Scientist: The target is a HicB-like antitoxin domain-containing protein: MRLVSYTAVFDDSLNNKGEYTVTFPDVAGVVTDGNSFTEAIQNAQEALGLMLYDREELPKVTDQKTIEKANPDKLVTTIATDLDVIKNDVKEVSVKKNTRIPADLAKAAEEKGINFSAVLTEALKKELAKS

The starting design is a 63-residue minibinder: MKFSTRRAIVLRKQLERLLRKFLERGETKERLEEIVERIIEYSPDDEYREAFREVAKEVLREI

Structure prediction before any mutation:
């Protein structure tokens, strides 16, 4: 269990009534939304965890009252997430894929102790991010 | 780029969903750029801001 919490800002000025766009002042790259406050909280918890679960250093935590003062016209609340739960959820969706690679390359990689699935996963992520 | 490849994929999906929602409701792409810059202002350092902008530019080009 790795519980962390960060304060989220819920902006309803760009949305239909009761809908929110959610950001975290302390956590770069987390943006989500919800068609209700409850949905926005749930999406924010997931998005926060997905952004943080594999980081070596976590961002600073600014207290909620400071963020409230900076955002007086918006709903502000603190969102908690369990980084170990998110990490385990991501691992549970892996699949086996059979592939062929050149035999000399495979032998050299095995001798160096290279994790084939980790290398393949990282390479695929790079290709998918190009879209 | 500060974002790992995985985080870039996550951010791209989040931004695409959000920005398509606004675009379908009649917001202009210029307005979407303003929204993205507002979100970016909270980034903790310049490298994160630049990576975020790169992802956002790709999303805006494709929607």
């Amino acid at each position: 269990m790795r519980l962390v919490s960060y304060t989220a800002v819920f902006d309803d000025s760009l949305n239909n009534k009761g809908e929110y766009t959610v950001t975290f002042p302390d956590v770069a790259g987390v943006v989500t939304d919800g068609n209700s406050f409850t949905e926005a909280i749930q999406n924010a918890q997931e998005a926060l965890g997905l952004m943080l679960y594999d980081r070596e250093e976590l961002p600073k935590v600014t207290d909620q009252k400071t963020i409230e003062k900076a955002n007086p016209d918006k709903l502000v609340t603190t969102i908690a997430t369990d980084l170990d739960v998110i990490k385990n959820d991501v691992k549970e969706v892996s699949v086996k894929k059979n592939t062929r690679i050149p035999a000399d390359l495979a032998k050299a990689a095995e001798e160096k102790g290279i994790n084939f699935s980790a290398v393949l996963t990282e390479a695929l992520k790079k290709e998918l991010a190009k879209s | 780029m500060k974002f790992s490849t995985r985080r870039a994929i996550v951010l791209r999906k989040q931004l695409e969903r959000l920005l398509r929602k606004f675009l379908e409701r009649g917001e202009t792409k210029e307005r979407l750029e303003e929204i993205v810059e507002r979100i970016i202002e909270y980034s903790p350092d310049d490298e994160y801001r630049e990576a975020f902008r790169e992802v956002a530019k790709e999303v805006l080009r494709e929607i």

Where do they meet?

Colleague: The binder's first helix lies across the target's Gly29 to Asp33 stretch, reaching target Leu50 to Arg55 at one end and Leu14, Asn15 and Glu19 at the other. All structures and binding outcomes here are predicted, not measured.

Scientist: Binder Leu11 rests on target Gly29, and binder Arg25 pairs with target Glu19. Is binding lost with Leu11Trp + Arg25Asn?

Colleague: Yes, predicted binding declines, and no reliable pose emerges. Tryptophan may crowd the target loop, or the salt bridge may be missed.

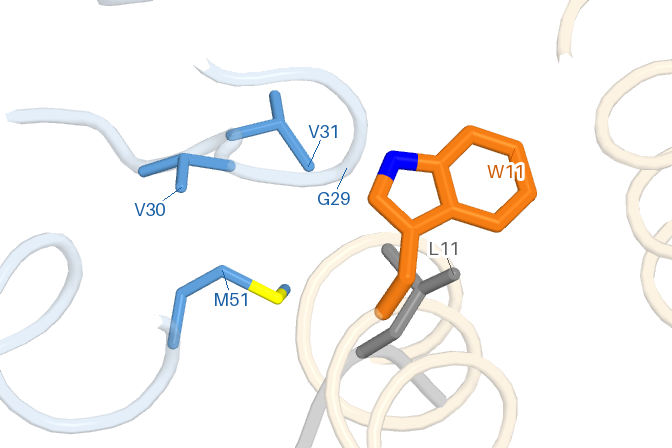
Leu11Trp, with the old side chain gray, the new one orange, and target Gly29, Val30, Val31 and Met51 blue. Each close-up shows one of several predicted models, with close polar atoms joined by dashes; the discussion ignores those that don't recur across predictions.

Scientist: Binder Arg17 hydrogen-bonds to target Thr32 and forms a salt bridge with Asp33. Is Arg17His an upgrade or a downgrade?

Colleague: Neither; a sideways move is predicted. Histidine hydrogen-bonds to target Asp33, which may compensate.

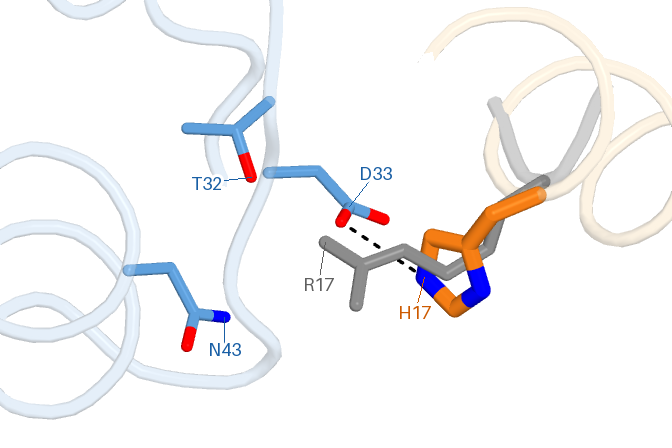
Arg17His beside target Thr32, Asp33 and Asn43.

Scientist: Binder Phe22 lies against target Leu14 and Asn15. If we make Phe22Met, do we lose affinity?

Colleague: Yes, predicted affinity falls, and the binder's placement becomes uncertain. A flexible chain may be a poor substitute for the flat ring.

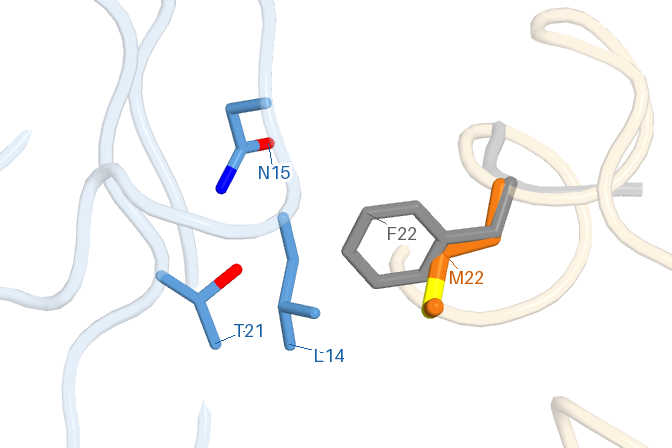
Phe22Met overlaid on the earlier pose, with target Leu14, Asn15 and Thr21.

Scientist: Binder Phe52 touches target Gly29. In short, what is the expected effect of Phe52Arg?

Colleague: Essentially none. Arginine lies against target Ala28, and binder Pro44 gains contacts with target Pro25 to Val27, perhaps offsetting losses elsewhere.

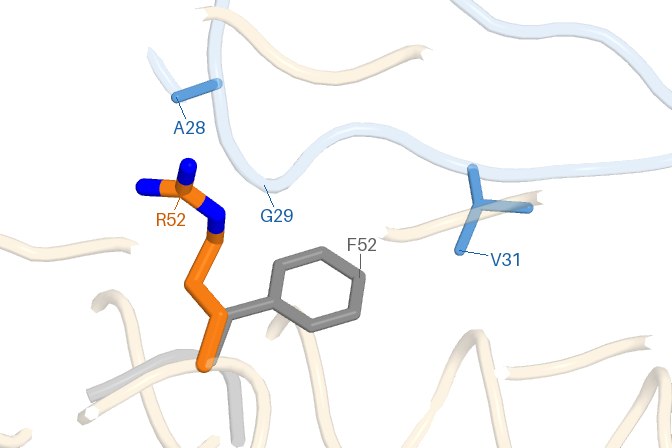
Phe52Arg near target Ala28, Gly29 and Val31.

Scientist: Binder Arg7 bonds to target Met51's backbone and pairs with Asp54, while binder Leu18 contacts target Thr21 and Asp33. Is binding lost with Arg7Asn + Leu18Asn?

Colleague: Yes, modelled binding declines, with no dependable pose. Asparagine lacks both arginine's reach and leucine's nonpolar surface, so either change could be responsible.

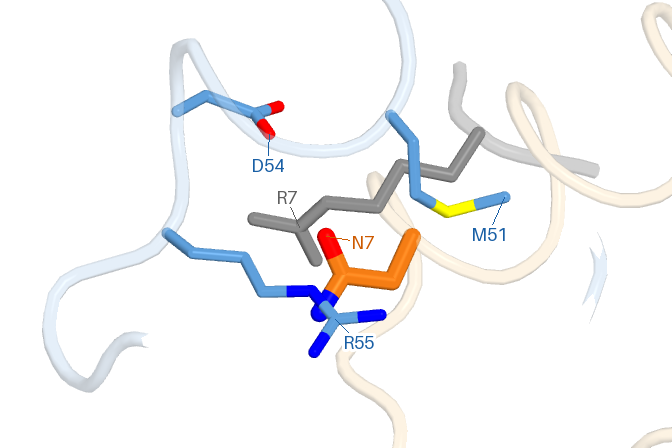
Arg7Asn with target Met51, Asp54 and Arg55.

Scientist: Binder Phe22 covers target Leu14 and Asn15, and binder Arg38 pairs with target Asp11. Is Phe22Leu + Arg38Asp an upgrade or a downgrade?

Colleague: A predicted downgrade, without a trustworthy pose. Losing the ring may hurt again, though the new aspartate could also repel target Asp11.

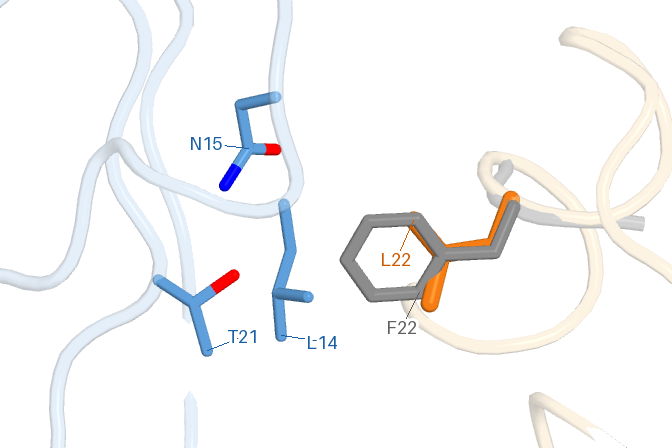
Phe22Leu overlaid on the earlier pose, with target Leu14, Asn15 and Thr21.

Scientist: Binder Leu15 sits against target Val31. If we make Leu15Tyr, do we lose affinity?

Colleague: No, predicted affinity is kept. Tyrosine meets the same valine, suggesting room for a larger side chain.

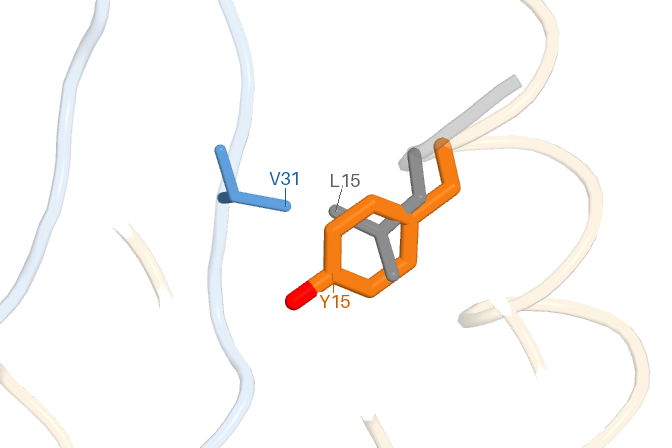
Leu15Tyr beside target Val31.

Scientist: Binder Glu62 only grazes target Ser131. What should Glu62Arg do to binding?

Colleague: No real effect is expected. Arginine finds no lasting partner, so charge probably matters little here.

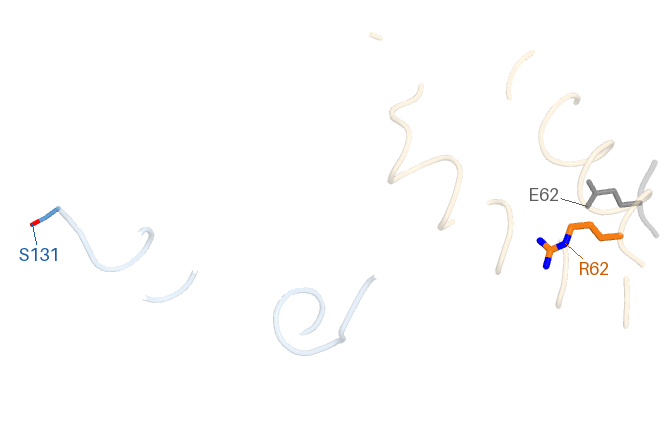
Glu62Arg with target Ser131.

Scientist: Binder Lys21 forms salt bridges with target Glu19 and Asp33, and binder Phe52 touches target Gly29. Is binding lost with Lys21Tyr + Phe52Arg?

Colleague: Yes, computed binding declines, and the pose is unresolved. Phe52Arg alone is neutral, which points to losing the lysine's charge, although the combination could matter.

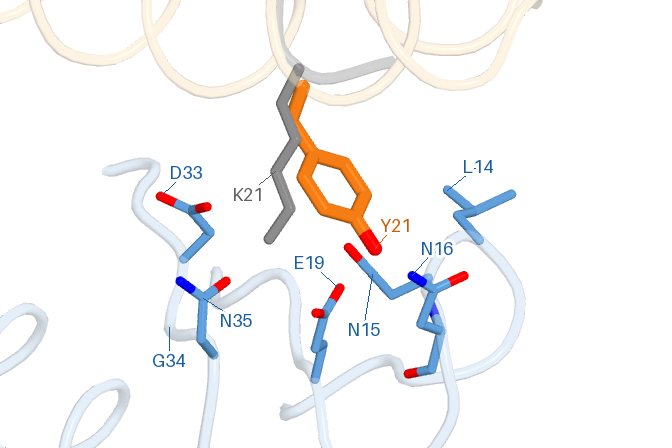
Lys21Tyr overlaid on the earlier pose, with target residues including Asn15, Glu19 and Asp33.

Scientist: Binder Thr5 leans on target Lys125. Is Thr5Gln an upgrade or a downgrade?

Colleague: Neither, by prediction. Glutamine makes no persistent contact, so that interaction seems dispensable. The starting sequence remains the best design so far.

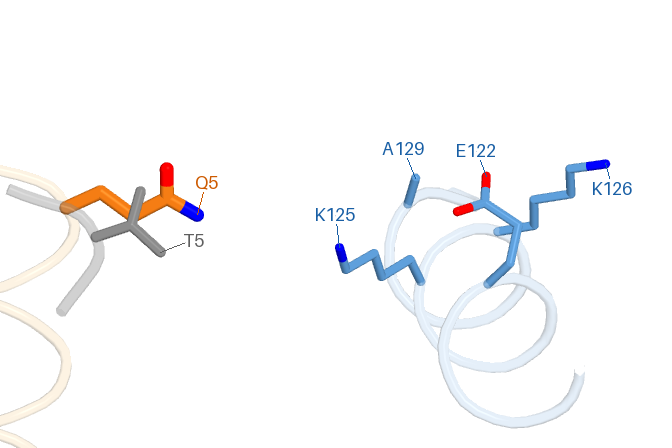
Thr5Gln with target Glu122, Lys125, Lys126 and Ala129.

Scientist: Binder Asp45, in the loop after the second helix, has no stable target contact. If we make Asp45Glu, do we lose affinity?

Colleague: No, we gain predicted affinity. Glutamate reaches target Ala28, plausibly through its extra methylene, although binder Arg7 loses its bonds to target Met51 and Asp54. This change is carried forward.

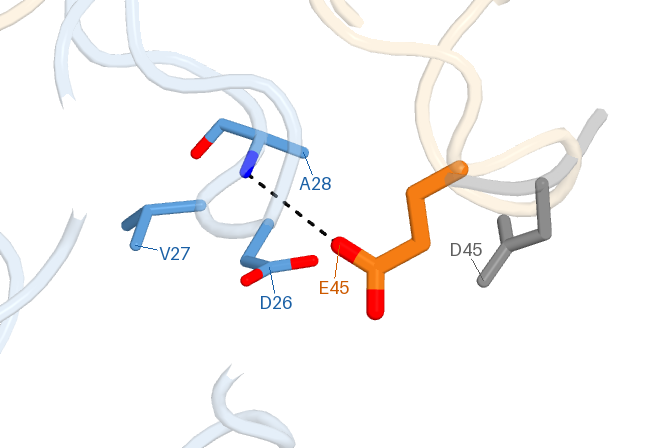
Asp45Glu, with the old binder overlaid on the new pose, near target Asp26, Val27 and Ala28.

Scientist: In that design, binder Ser43 brushes target Phe24, Pro25, Val27 and Ala28, and binder Pro44 rests on target Pro25. What is the expected effect of Ser43Asn + Pro44Lys?

Colleague: It is expected to enhance binding greatly. The asparagine hydrogen-bonds to the backbone of target Phe24, Pro25 and Val27. The lysine bonds backbone to backbone with target Pro25 and also hydrogen-bonds to Thr62, while binder Glu45 gains a salt bridge with target Arg55.

An amide suits exposed backbone, and replacing proline frees a backbone NH, so both changes may contribute. Both join the best design so far.

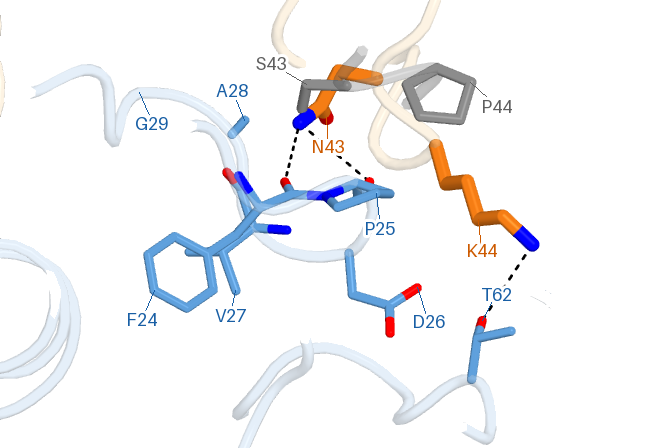
Ser43Asn + Pro44Lys with target Phe24 through Gly29 and Thr62.

Scientist: Binder Arg6 bonds to the target's Leu50 backbone, Tyr53 and Asp54, while binder Gln14 touches target Val31. Is binding lost with Arg6Leu + Gln14Ile?

Colleague: Yes, predicted binding declines sharply, leaving no convincing pose. Leucine cannot reproduce arginine's polar network, a plausible cause, but the isoleucine may contribute too.

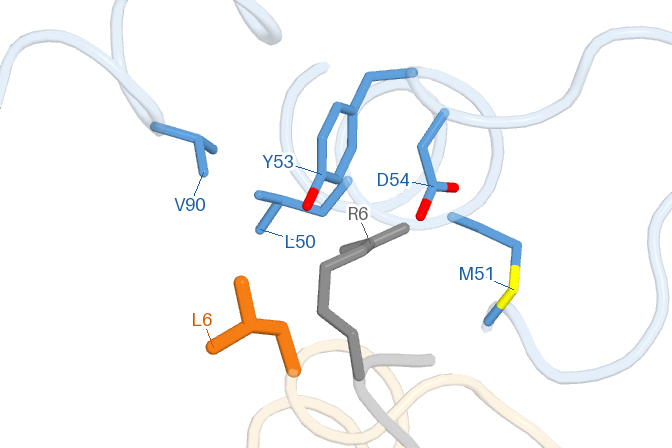
Arg6Leu with target Leu50, Met51, Tyr53, Asp54 and Val90.

Scientist: Binder Gln14 touches target Val31, and binder Arg17 pairs with target Asp33. Is Gln14Met + Arg17Lys an upgrade or a downgrade?

Colleague: Neither; predicted binding holds level. Methionine contacts target Val30 and Val31, and lysine retains the salt bridge, so both roles appear preserved. The mutant is not carried forward.

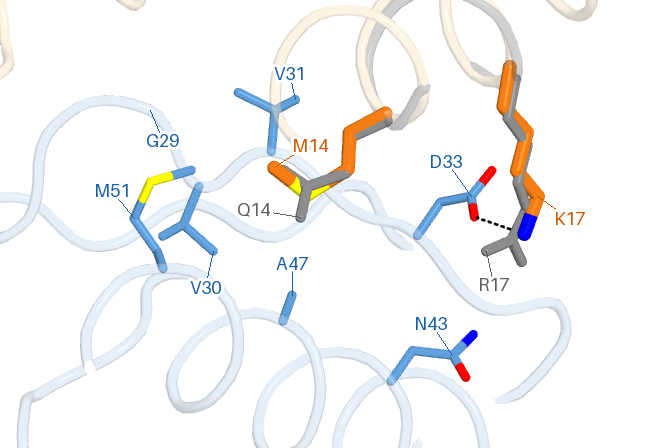
Gln14Met + Arg17Lys with target residues including Val30, Val31 and Asp33.

Scientist: Binder Phe3 lies on target Ala28 and Gly29. If we make Phe3Tyr, do we lose affinity?

Colleague: Yes, predicted affinity falls steeply. Tyrosine keeps those contacts and adds a hydrogen bond to target Gly29's backbone, so the local contacts don't explain it. Among shifts elsewhere, binder Glu45 loses target Arg55 and Pro59, which might contribute.

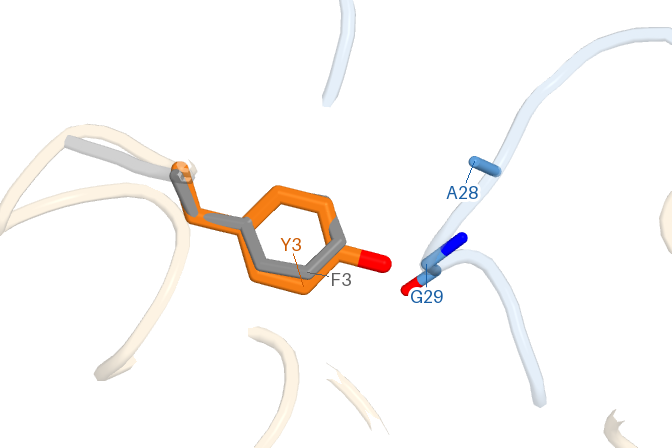
Phe3Tyr beside target Ala28 and Gly29.

Scientist: Binder Ile35 contacts target Leu14, while binder Tyr42 by now has no consistent target contact. What is the expected effect of Ile35Val + Tyr42Gly?

Colleague: It is expected to enhance binding, and both changes are kept. Valine only skims target Leu14, and glycine hardly meets target Pro25. Less bulk might let the neighbouring binder loop settle, but the contacts offer no clear explanation.

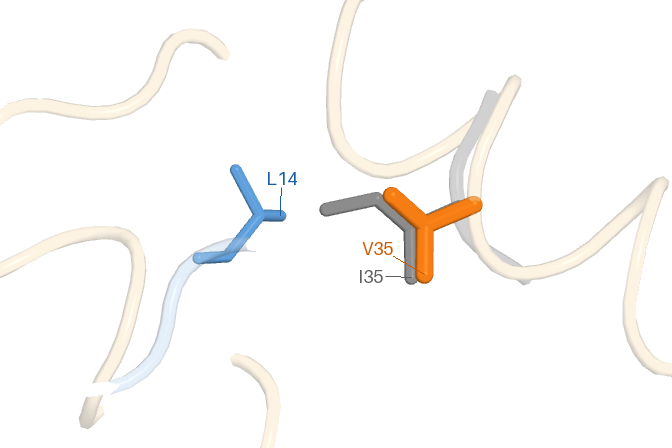
Ile35Val beside target Leu14.

Scientist: Which design is best overall?

Colleague: The one with Ile35Val + Tyr42Gly + Ser43Asn + Pro44Lys + Asp45Glu, predicted to bind far better than the start, with a confidently modelled interface: MKFSTRRAIVLRKQLERLLRKFLERGETKERLEEVVERIIEGNKEDEYREAFREVAKEVLREI

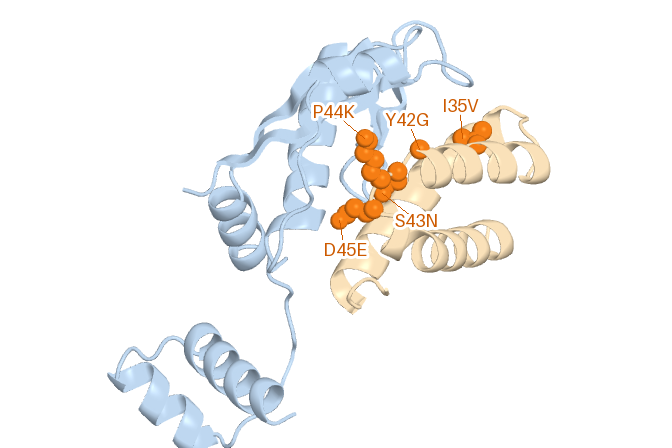
The final complex, with the target pale blue, the binder pale orange and side chains that differ from the start as orange spheres.

Scientist: What does this target want from a binder?

Colleague: The predictions favor a helix combining positive charges with nonpolar packing. Binder Arg6 faces target Asp54, and binder Arg17, Lys21 and Arg25 face target Asp33 and Glu19. Binder Phe3 and Leu11 cover the target's Ala28 and Gly29 patch, binder Leu15 and Ile39 meet target Val31, and binder Phe22 covers target Leu14.

They also favor a loop that bonds to the target's backbone from Phe24 to Ala28, using binder Asn43, Lys44 and Glu45, alongside smaller residues at binder 35 and 42, judged only as a pair. Binder positions 5, 15, 17, 52 and 62 each tolerate the single change tried. The predictions argue against adding a hydroxyl to binder Phe3 or removing binder Phe22's ring and, less certainly because those changes come paired, against stripping the charge from binder Arg6, Arg7, Lys21 or Arg25.